# Mutating a nanobody against a Streptomyces adenylate cyclase

A tryptophan sits on one of the target's β-strands, its broad indole ring available for both packing and hydrogen bonding. The target is a Streptomyces adenylate cyclase, possibly a single domain of it, and the binder is a 116-residue nanobody. All structures and binding changes here come from a model that evaluates predicted interfaces, and none is measured.

Target sequence: MVVTDGPLSRPVPVALRYEPGAEPPSVRFVLPAGSWTFPRTVLERGLRFPAHGDEVDVWPCGRVQTVVEFHSPEGTSVVQFDSSALRSFLRRTYAATPVTR

Starting nanobody: EVQLVESGGGLVQAGGSLRLSCAASGSTSGIRIMGWYRQAPGKQRVVVASITSSGTTVYSNSVKGRFTISRDNAKNTVYLQMNSLKPEDTAVYYCWLLKRSGTNYWGQGTQVTVSS

Co-folded model of the target and the binder:
């Protein structure tokens, strides 16, 4: 998935992975800057209102975008995603793993 | 624990400008994100602008290019400069922040009305 990076209209390649074996079930975002794994529920809540994980913050912006701020010792990365793409991803994780939430 | 006070709302003609301010007081350490939501009558509340502790700004498509969010860390104050206002911008604007702890705080809101 390719998304813009904040207010700058530069595409950023991002791969989304579902990790059902993690406890709790988690999602993995792979960016050029690194990869971050965090609970699926943080992403799910962040689509509706601001949510916090250990190394990420997720919040909606406008009607159609969701922002994720990724933290590392080297600094932060802020990426805007199409909210519908993130919702579609989440739907697939629930279809693939009936034991959820 | 954190109190947010908005100011700067009011009535303005289309094409005009307003500057909103929001001052945070109380336990203000550890603020991660500050921003502005708006809610028009009969509509869902939406974030229109946000700014992270690193200074990165994020805007909804509906306001990009017209609104500018900024932050004065010394005063724990966030501003929203709203230019080229349209009647569609009429809404109650709420200040908002997220602390490192994960706690969200909201202001009481300030009315912005843009007449045609």
């Amino acid at each position: 998935m390719v998304v813009t990076d904040g207010p700058l209209s530069r595409p950023v390649p991002v791969a989304l992975r579902y990790e059902p074996g993690a406890e709790p079930p988690s999602v993995r975002f792979v960016l050029p800057a690194g990869s971050w794994t965090f609970p699926r529920t943080v992403l799910e809540r962040g689509l509706r209102f601001p949510a916090h994980g250990d190394e990420v913050d997720v919040w909606p912006c406008g009607r159609v975008q969701t922002v994720v701020e990724f933290h590392s010792p080297e600094g932060t990365s802020v990426v805007q995603f199409d909210s519908s793409a993130l919702r579609s991803f989440l739907r697939r994780t629930y279809a693939a793993t009936p034991v959820t939430r | 624990e954190v109190q947010l006070v908005e100011s700067g709302g009011g009535l303005v003609q289309a094409g005009g400008s307003l500057r909103l301010s929001c001052a945070a007081s109380g336990s203000t350490s550890g603020i991660r994100i500050m921003g502005w939501y708006r809610q028009a009558p009969g509509k869902q509340r939406v974030v229109v602008a946000s700014i992270t502790s690193s200074g990165t700004t994020v805007y909804s498509n509906s306001v990009k290019g017209r609104f500018t969010i900024s932050r004065d860390n010394a005063k724990n104050t966030v501003y929203l400069q709203m230019n080229s206002l349209k009647p569609e911008d009429t809404a109650v604007y709420y200040c908002w922040l997220l602390k490192r702890s994960g706690t969200n705080y909201w202001g009481q809101g300030t009315q912005v009305t843009v007449s045609s």

Numbering is sequential along each chain, with no antibody scheme. The tryptophan is target Trp59, met at the start by binder Ile33, Ser50 and Trp96. CDR3 lies near target Pro50 and His52, while the framework runs along target Pro60 to Gly62. Each step mutates the template, meaning the best design so far.

## Step 1: G102Q

Binder Gly102, in CDR3, only grazes target His52. With glutamine there, the design underperforms in silico and is dropped. The model finds no reliable binding pose, perhaps because the loop needs glycine's flexibility or lacks room for a side chain.

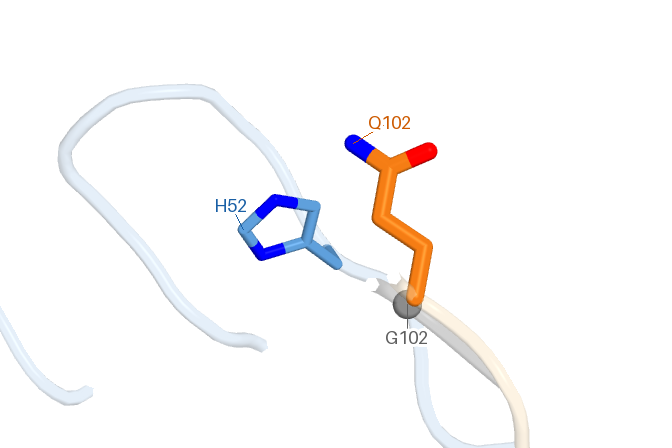
G102Q laid onto the template's pose near target His52, with the old side chain in gray, the new one in orange and target residues in blue. These views use one predicted model apiece and draw its polar contacts as dashes; the text follows the consensus of the predictions, so the two can differ.

## Step 2: W96F

Binder Trp96, at the base of CDR3, packs against target Pro50 and Trp59. Phenylalanine is expected to enhance affinity, and W96F enters the template. Phe96 keeps only the Pro50 contact, but binder Leu98 now reaches Pro50 too, and binder Val46 meets target Arg63. The smaller ring may let the surfaces settle closer while preserving a favorable aromatic–proline pairing.

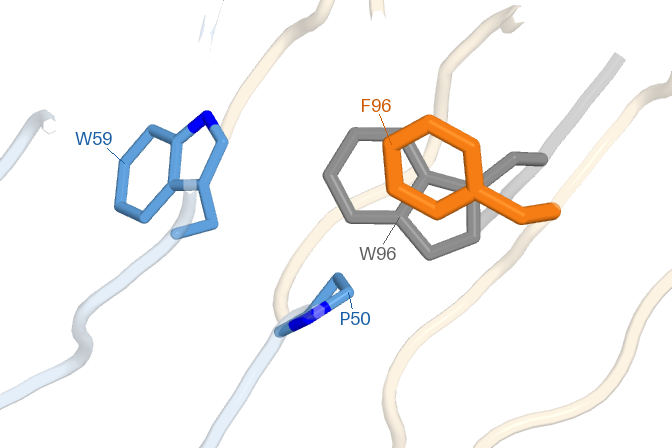
W96F with target Pro50 and Trp59.

## Step 3: L98V

In CDR3, binder Leu98 rests on target Pro50. The valine variant is far less likely to bind, by the model, so leucine stays. No dependable pose emerges. Valine is shorter and branches next to the backbone, so it probably cannot fill the same space.

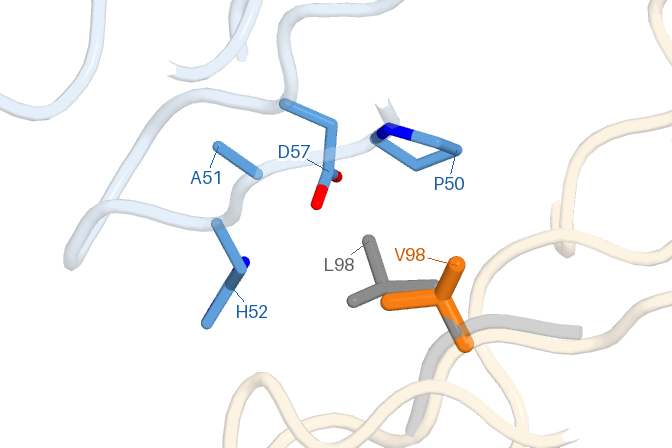
L98V with target Pro50, Ala51, His52 and Asp57.

## Step 4: S50P

Binder Ser50, in CDR2, hydrogen-bonds to target Trp59 and packs against it. With proline, the modelled interaction gets much weaker, and the mutation is discarded. The complex has no trustworthy pose. Proline removes both the hydroxyl and the backbone NH, plausibly costing the bond to Trp59 and distorting the binder's strand.

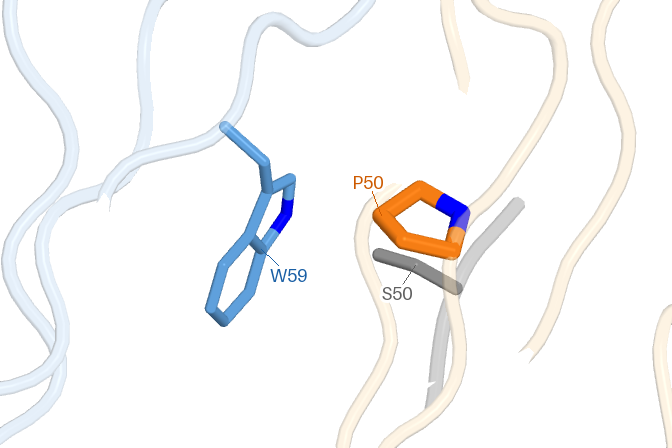
S50P with target Trp59.

## Step 5: I33L and S50F

Binder Ile33, in CDR1, packs on target Asp57 and Trp59, while binder Ser50 supplies its hydrogen bond to Trp59. The pair underperforms badly in silico and is not kept. The model cannot place it with confidence. A phenyl ring may crowd Trp59 where a small hydroxyl fits, but the two mutations' effects cannot be separated.

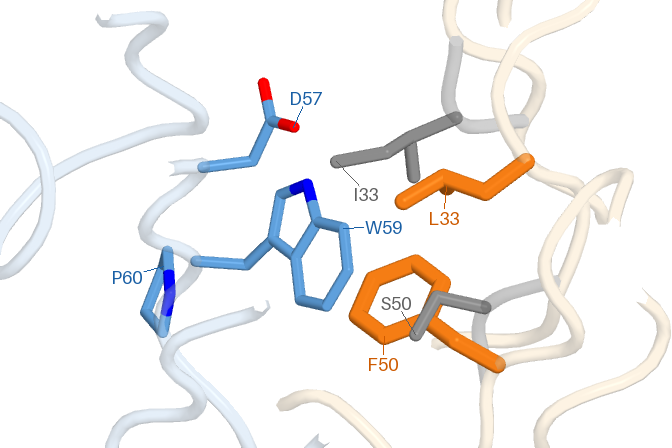
I33L and S50F with target Asp57, Trp59 and Pro60.

## Step 6: Y59L

The binder's Tyr59, in CDR2, makes only glancing contact with target Cys61. Leucine makes the design more likely to bind, by the model, and Y59L is carried forward. Leu59 is just as peripheral, although binder Leu98 gains packing on target His52. The local contacts do not explain the gain, which may reflect a small shift in how the nanobody sits.

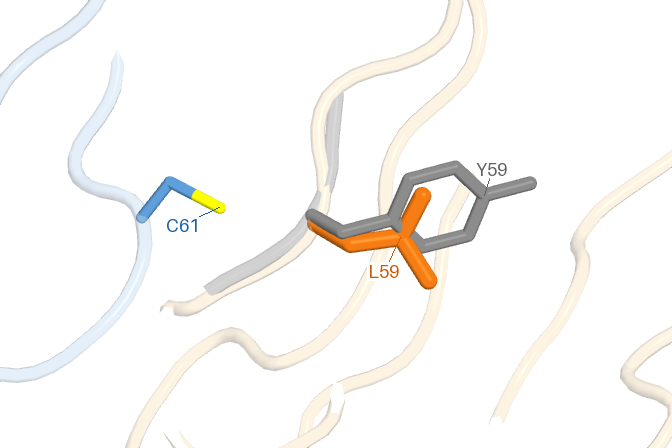
Y59L with target Cys61.

## Step 7: K99L

Binder Lys99, in CDR3, brushes target His52. Leucine leaves predicted affinity about unchanged, and the template keeps lysine. Leu99 has no consistent target contact, and binder Leu98 loses its packing on His52. The lysine's charge seems to contribute little.

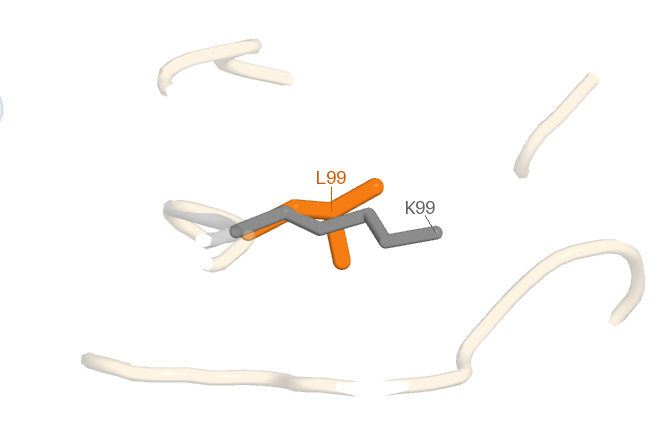
K99L, with no target residue close enough to draw.

## Step 8: L98Y

Binder Leu98 now packs against target Pro50, Ala51 and His52. Tyrosine is expected to reduce affinity and is set aside. Tyr98 keeps that packing and adds hydrogen bonds to the side chain and backbone of His52, yet binder Ile33 loses contact with target Asp57. The larger ring may gain its bonds at the expense of the neighboring fit.

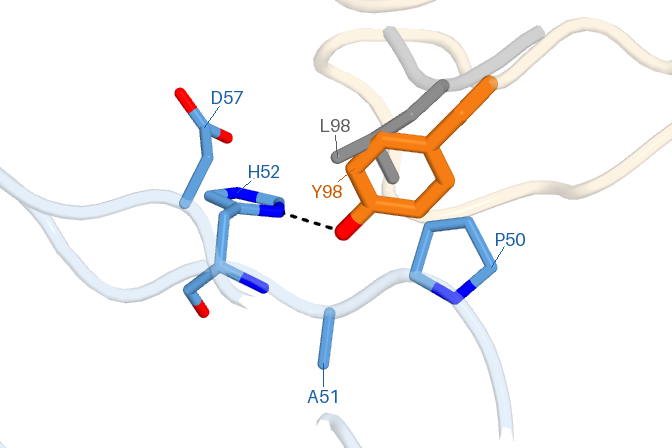
L98Y with target Pro50, Ala51, His52 and Asp57.

## Step 9: R32T and K99L

Binder Arg32, in CDR1, forms a salt bridge with target Asp57 and a hydrogen bond with target His71, while binder Lys99 skims target His52. The double mutant outperforms the template in silico, and both mutations are retained. Thr32 only lightly touches His52 and Asp57, and Leu99 grazes His52.

Since K99L alone is neutral, the gain probably comes from R32T or from the combination. The contacts do not show why, though an exposed salt bridge can be worth little once the costs of shedding water and ordering a long side chain are paid.

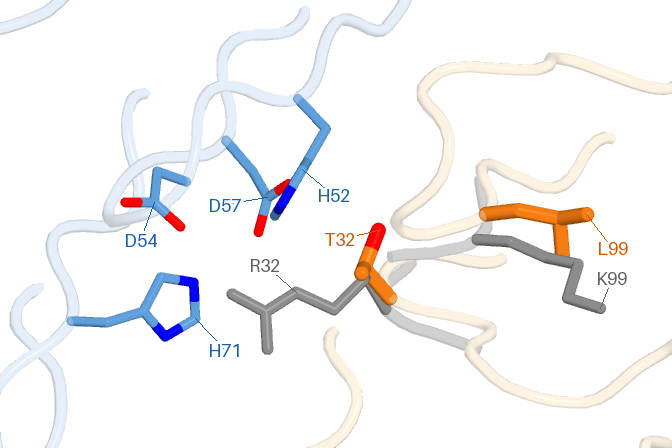
R32T and K99L with target His52, Asp54, Asp57 and His71.

## Step 10: T56Y

Binder Thr56, in CDR2, leans on target Val78. The modelled interaction gets weaker with tyrosine, so threonine remains. Tyr56 still meets Val78, adds packing on target Gly6 and Pro7, and hydrogen-bonds to the Gly6 backbone. This reach toward the target's N-terminus apparently fails to repay the loss of a compact residue beside Val78.

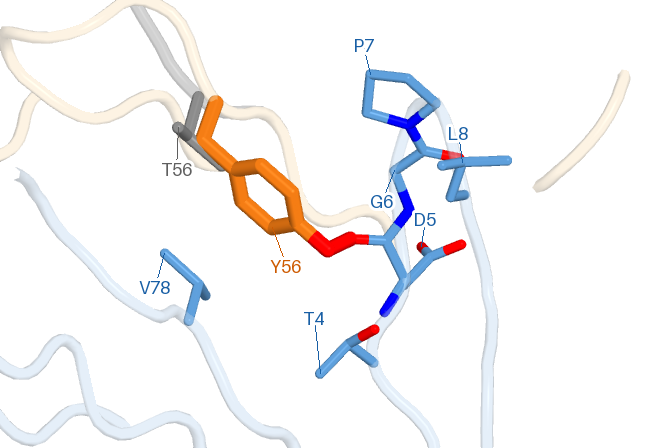
T56Y with target Thr4, Asp5, Gly6, Pro7, Leu8 and Val78.

## Step 11: T52L and F96Y

Binder Thr52, in CDR2, packs against target Trp59 and Glu69, and binder Phe96 against target Pro50. Together the mutations are expected to reduce affinity sharply, and neither is adopted. No convincing pose is found. Leucine could crowd Trp59, or tyrosine could bury an unpaired hydroxyl; this step cannot tell which matters.

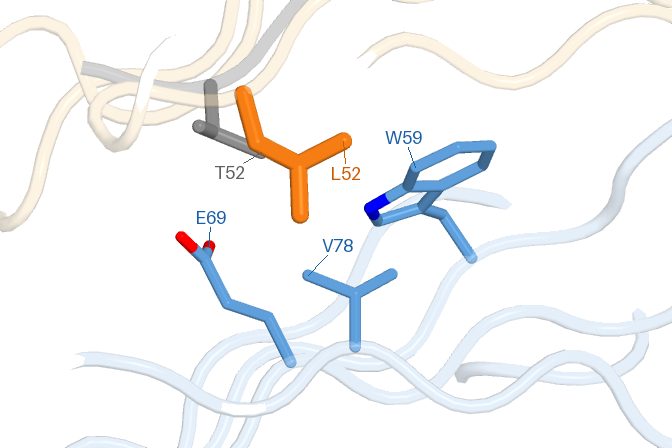
T52L with target Trp59, Glu69 and Val78.

## Step 12: I33W and L98W

Binder Ile33 contacts target Asp57 and Trp59, and binder Leu98 covers target Pro50 to His52. By the model, the double tryptophan variant is much less likely to bind, and the template stands. Its placement is uncertain. The added indoles probably overfill the interface, though neither can be blamed individually.

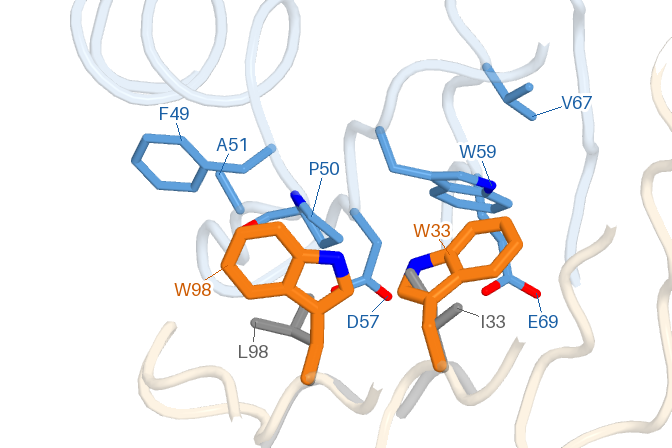
I33W and L98W laid onto the template's pose, with target Phe49, Pro50, Ala51, Asp57, Trp59, Val67 and Glu69.

## Step 13: T56L

Binder Thr56, which packs on target Val78, becomes leucine. This design underperforms in silico and is left behind. Leu56 also packs on Val78, so the contacts offer no clear cause. Taken with T56Y, the result suggests that threonine's small size or β-branched shape counts for more than added hydrophobic surface.

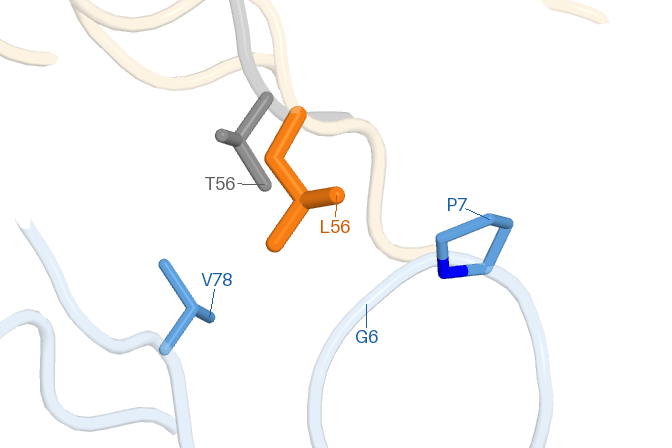
T56L with target Gly6, Pro7 and Val78.

## Step 14: L59V

Binder Leu59 lies just within reach of target Cys61. Valine is expected to reduce affinity, so leucine is kept. Val59 makes the same faint contact, leaving the difference unexplained. Leucine does better than both a larger and a smaller residue, possibly through packing within the nanobody.

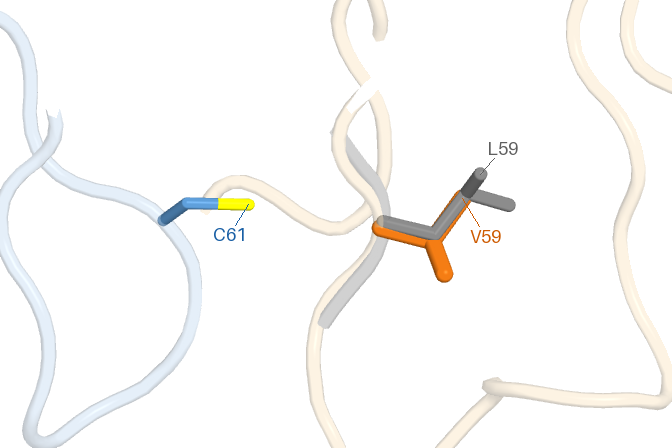
L59V with target Cys61.

## Step 15: V58L

Binder Val58, in CDR2, nestles against target Cys61, Val67 and Gln80. With leucine the modelled interaction gets far weaker, and valine stays. The model settles on no credible pose. Valine likely matches this patch closely enough that an extra carbon and different branching spoil the fit.

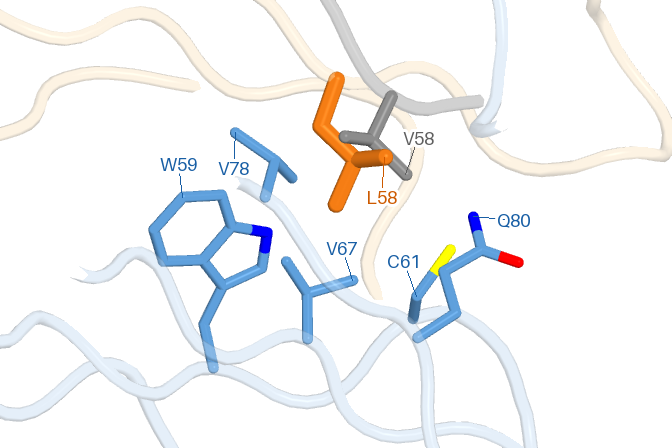
V58L with target Trp59, Cys61, Val67, Val78 and Gln80.

## Step 16: F96I

The ring of binder Phe96 packs on target Pro50. Isoleucine underperforms by a wide margin in silico and is rejected. It yields no reliable pose. Both tryptophan and phenylalanine support this contact, so a flat aromatic face seems to matter beyond hydrophobicity alone.

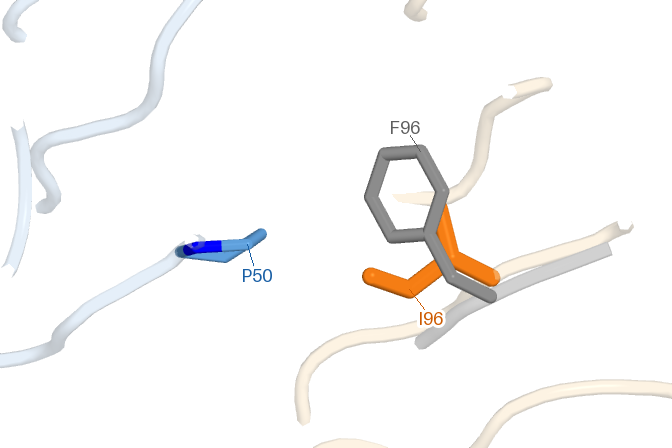
F96I with target Pro50.

## Step 17: T52N and L98R

Binder Thr52 sits against target Trp59 and Glu69, and binder Leu98 against target Pro50, Ala51 and His52. The combination is far less likely to bind, by the model, and is not carried forward. Its pose is unresolved. Both mutations make packing positions more polar, and either could be responsible.

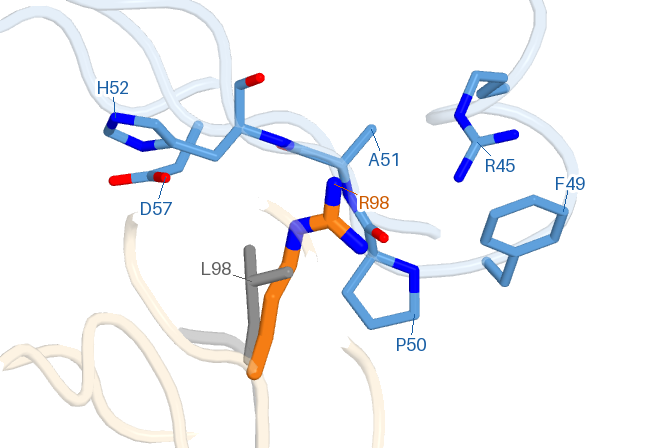
L98R laid onto the template's pose, with target Arg45, Phe49, Pro50, Ala51, His52 and Asp57.

## Step 18: T52N

Here asparagine alone replaces binder Thr52, which packs on target Trp59 and Glu69. It is expected to reduce affinity greatly, and threonine remains. Asn52 packs on Glu69 and hydrogen-bonds to it, but no longer packs on Trp59. Threonine's compact, methyl-bearing side chain appears more valuable than the new bond. This mutation could account for the previous step's loss, leaving the effect of L98R unknown.

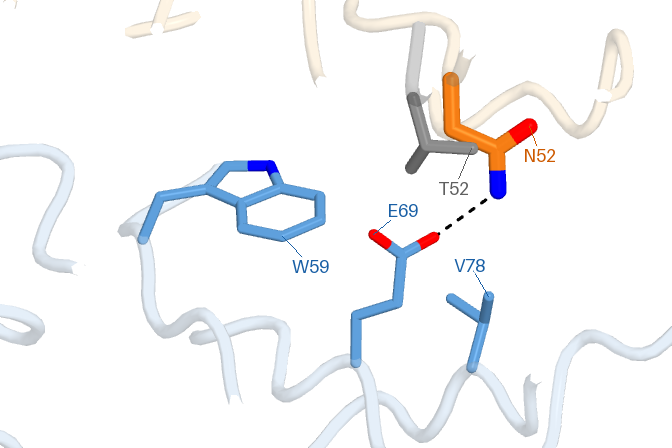
T52N with target Trp59, Glu69 and Val78.

## The resulting design

The best design is the template from step 9, carrying R32T, Y59L, W96F and K99L. It far outperforms the starting nanobody in silico, although its predicted interface is only moderately confident.

Final nanobody: EVQLVESGGGLVQAGGSLRLSCAASGSTSGITIMGWYRQAPGKQRVVVASITSSGTTVLSNSVKGRFTISRDNAKNTVYLQMNSLKPEDTAVYYCFLLLRSGTNYWGQGTQVTVSS

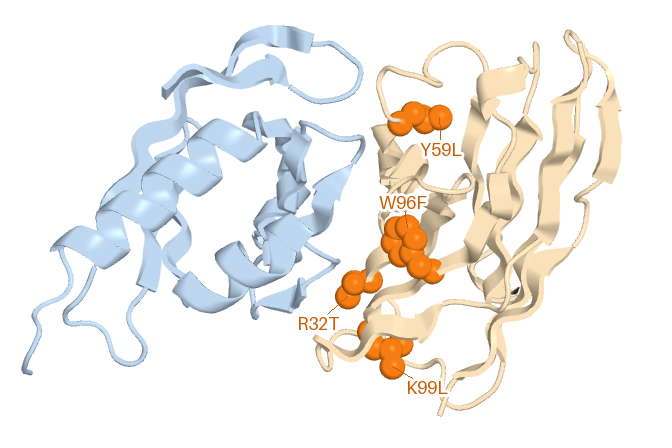
The final complex, with the target in pale blue, the binder in pale orange and side chains that differ from the start as orange spheres.

## What this target wants from a binder

The predictions favor close packing around target Trp59, provided by binder Ile33, a small hydrogen-bonding Ser50 and a compact Thr52. Target Pro50 to His52 is best served by an aromatic ring at binder position 96, preferably phenylalanine, and a medium-sized leucine at 98. Short, β-branched residues suit the neighboring strands: binder Val58 against target Cys61, Val67 and Gln80, and binder Thr56 against target Val78.

Binder Gln44, Val46, Val47 and Ser60 line target Pro60 to Arg63, with a backbone hydrogen bond from Val47 to Gly62. Binder Arg100 packs on target His52, and binder Asn104 bonds to the backbone of target Pro50. These contacts are present in the final model but untested by mutation.

At the binder's periphery, the predictions favor leucine at 59, glycine at 102, and threonine at 32 alongside leucine at 99, with no need for a salt bridge to target Asp57. They disfavor proline at 50, isoleucine at 96, valine or tyrosine at 98, extra bulk at 56 or 58, and new hydrogen bonds gained at the cost of existing packing.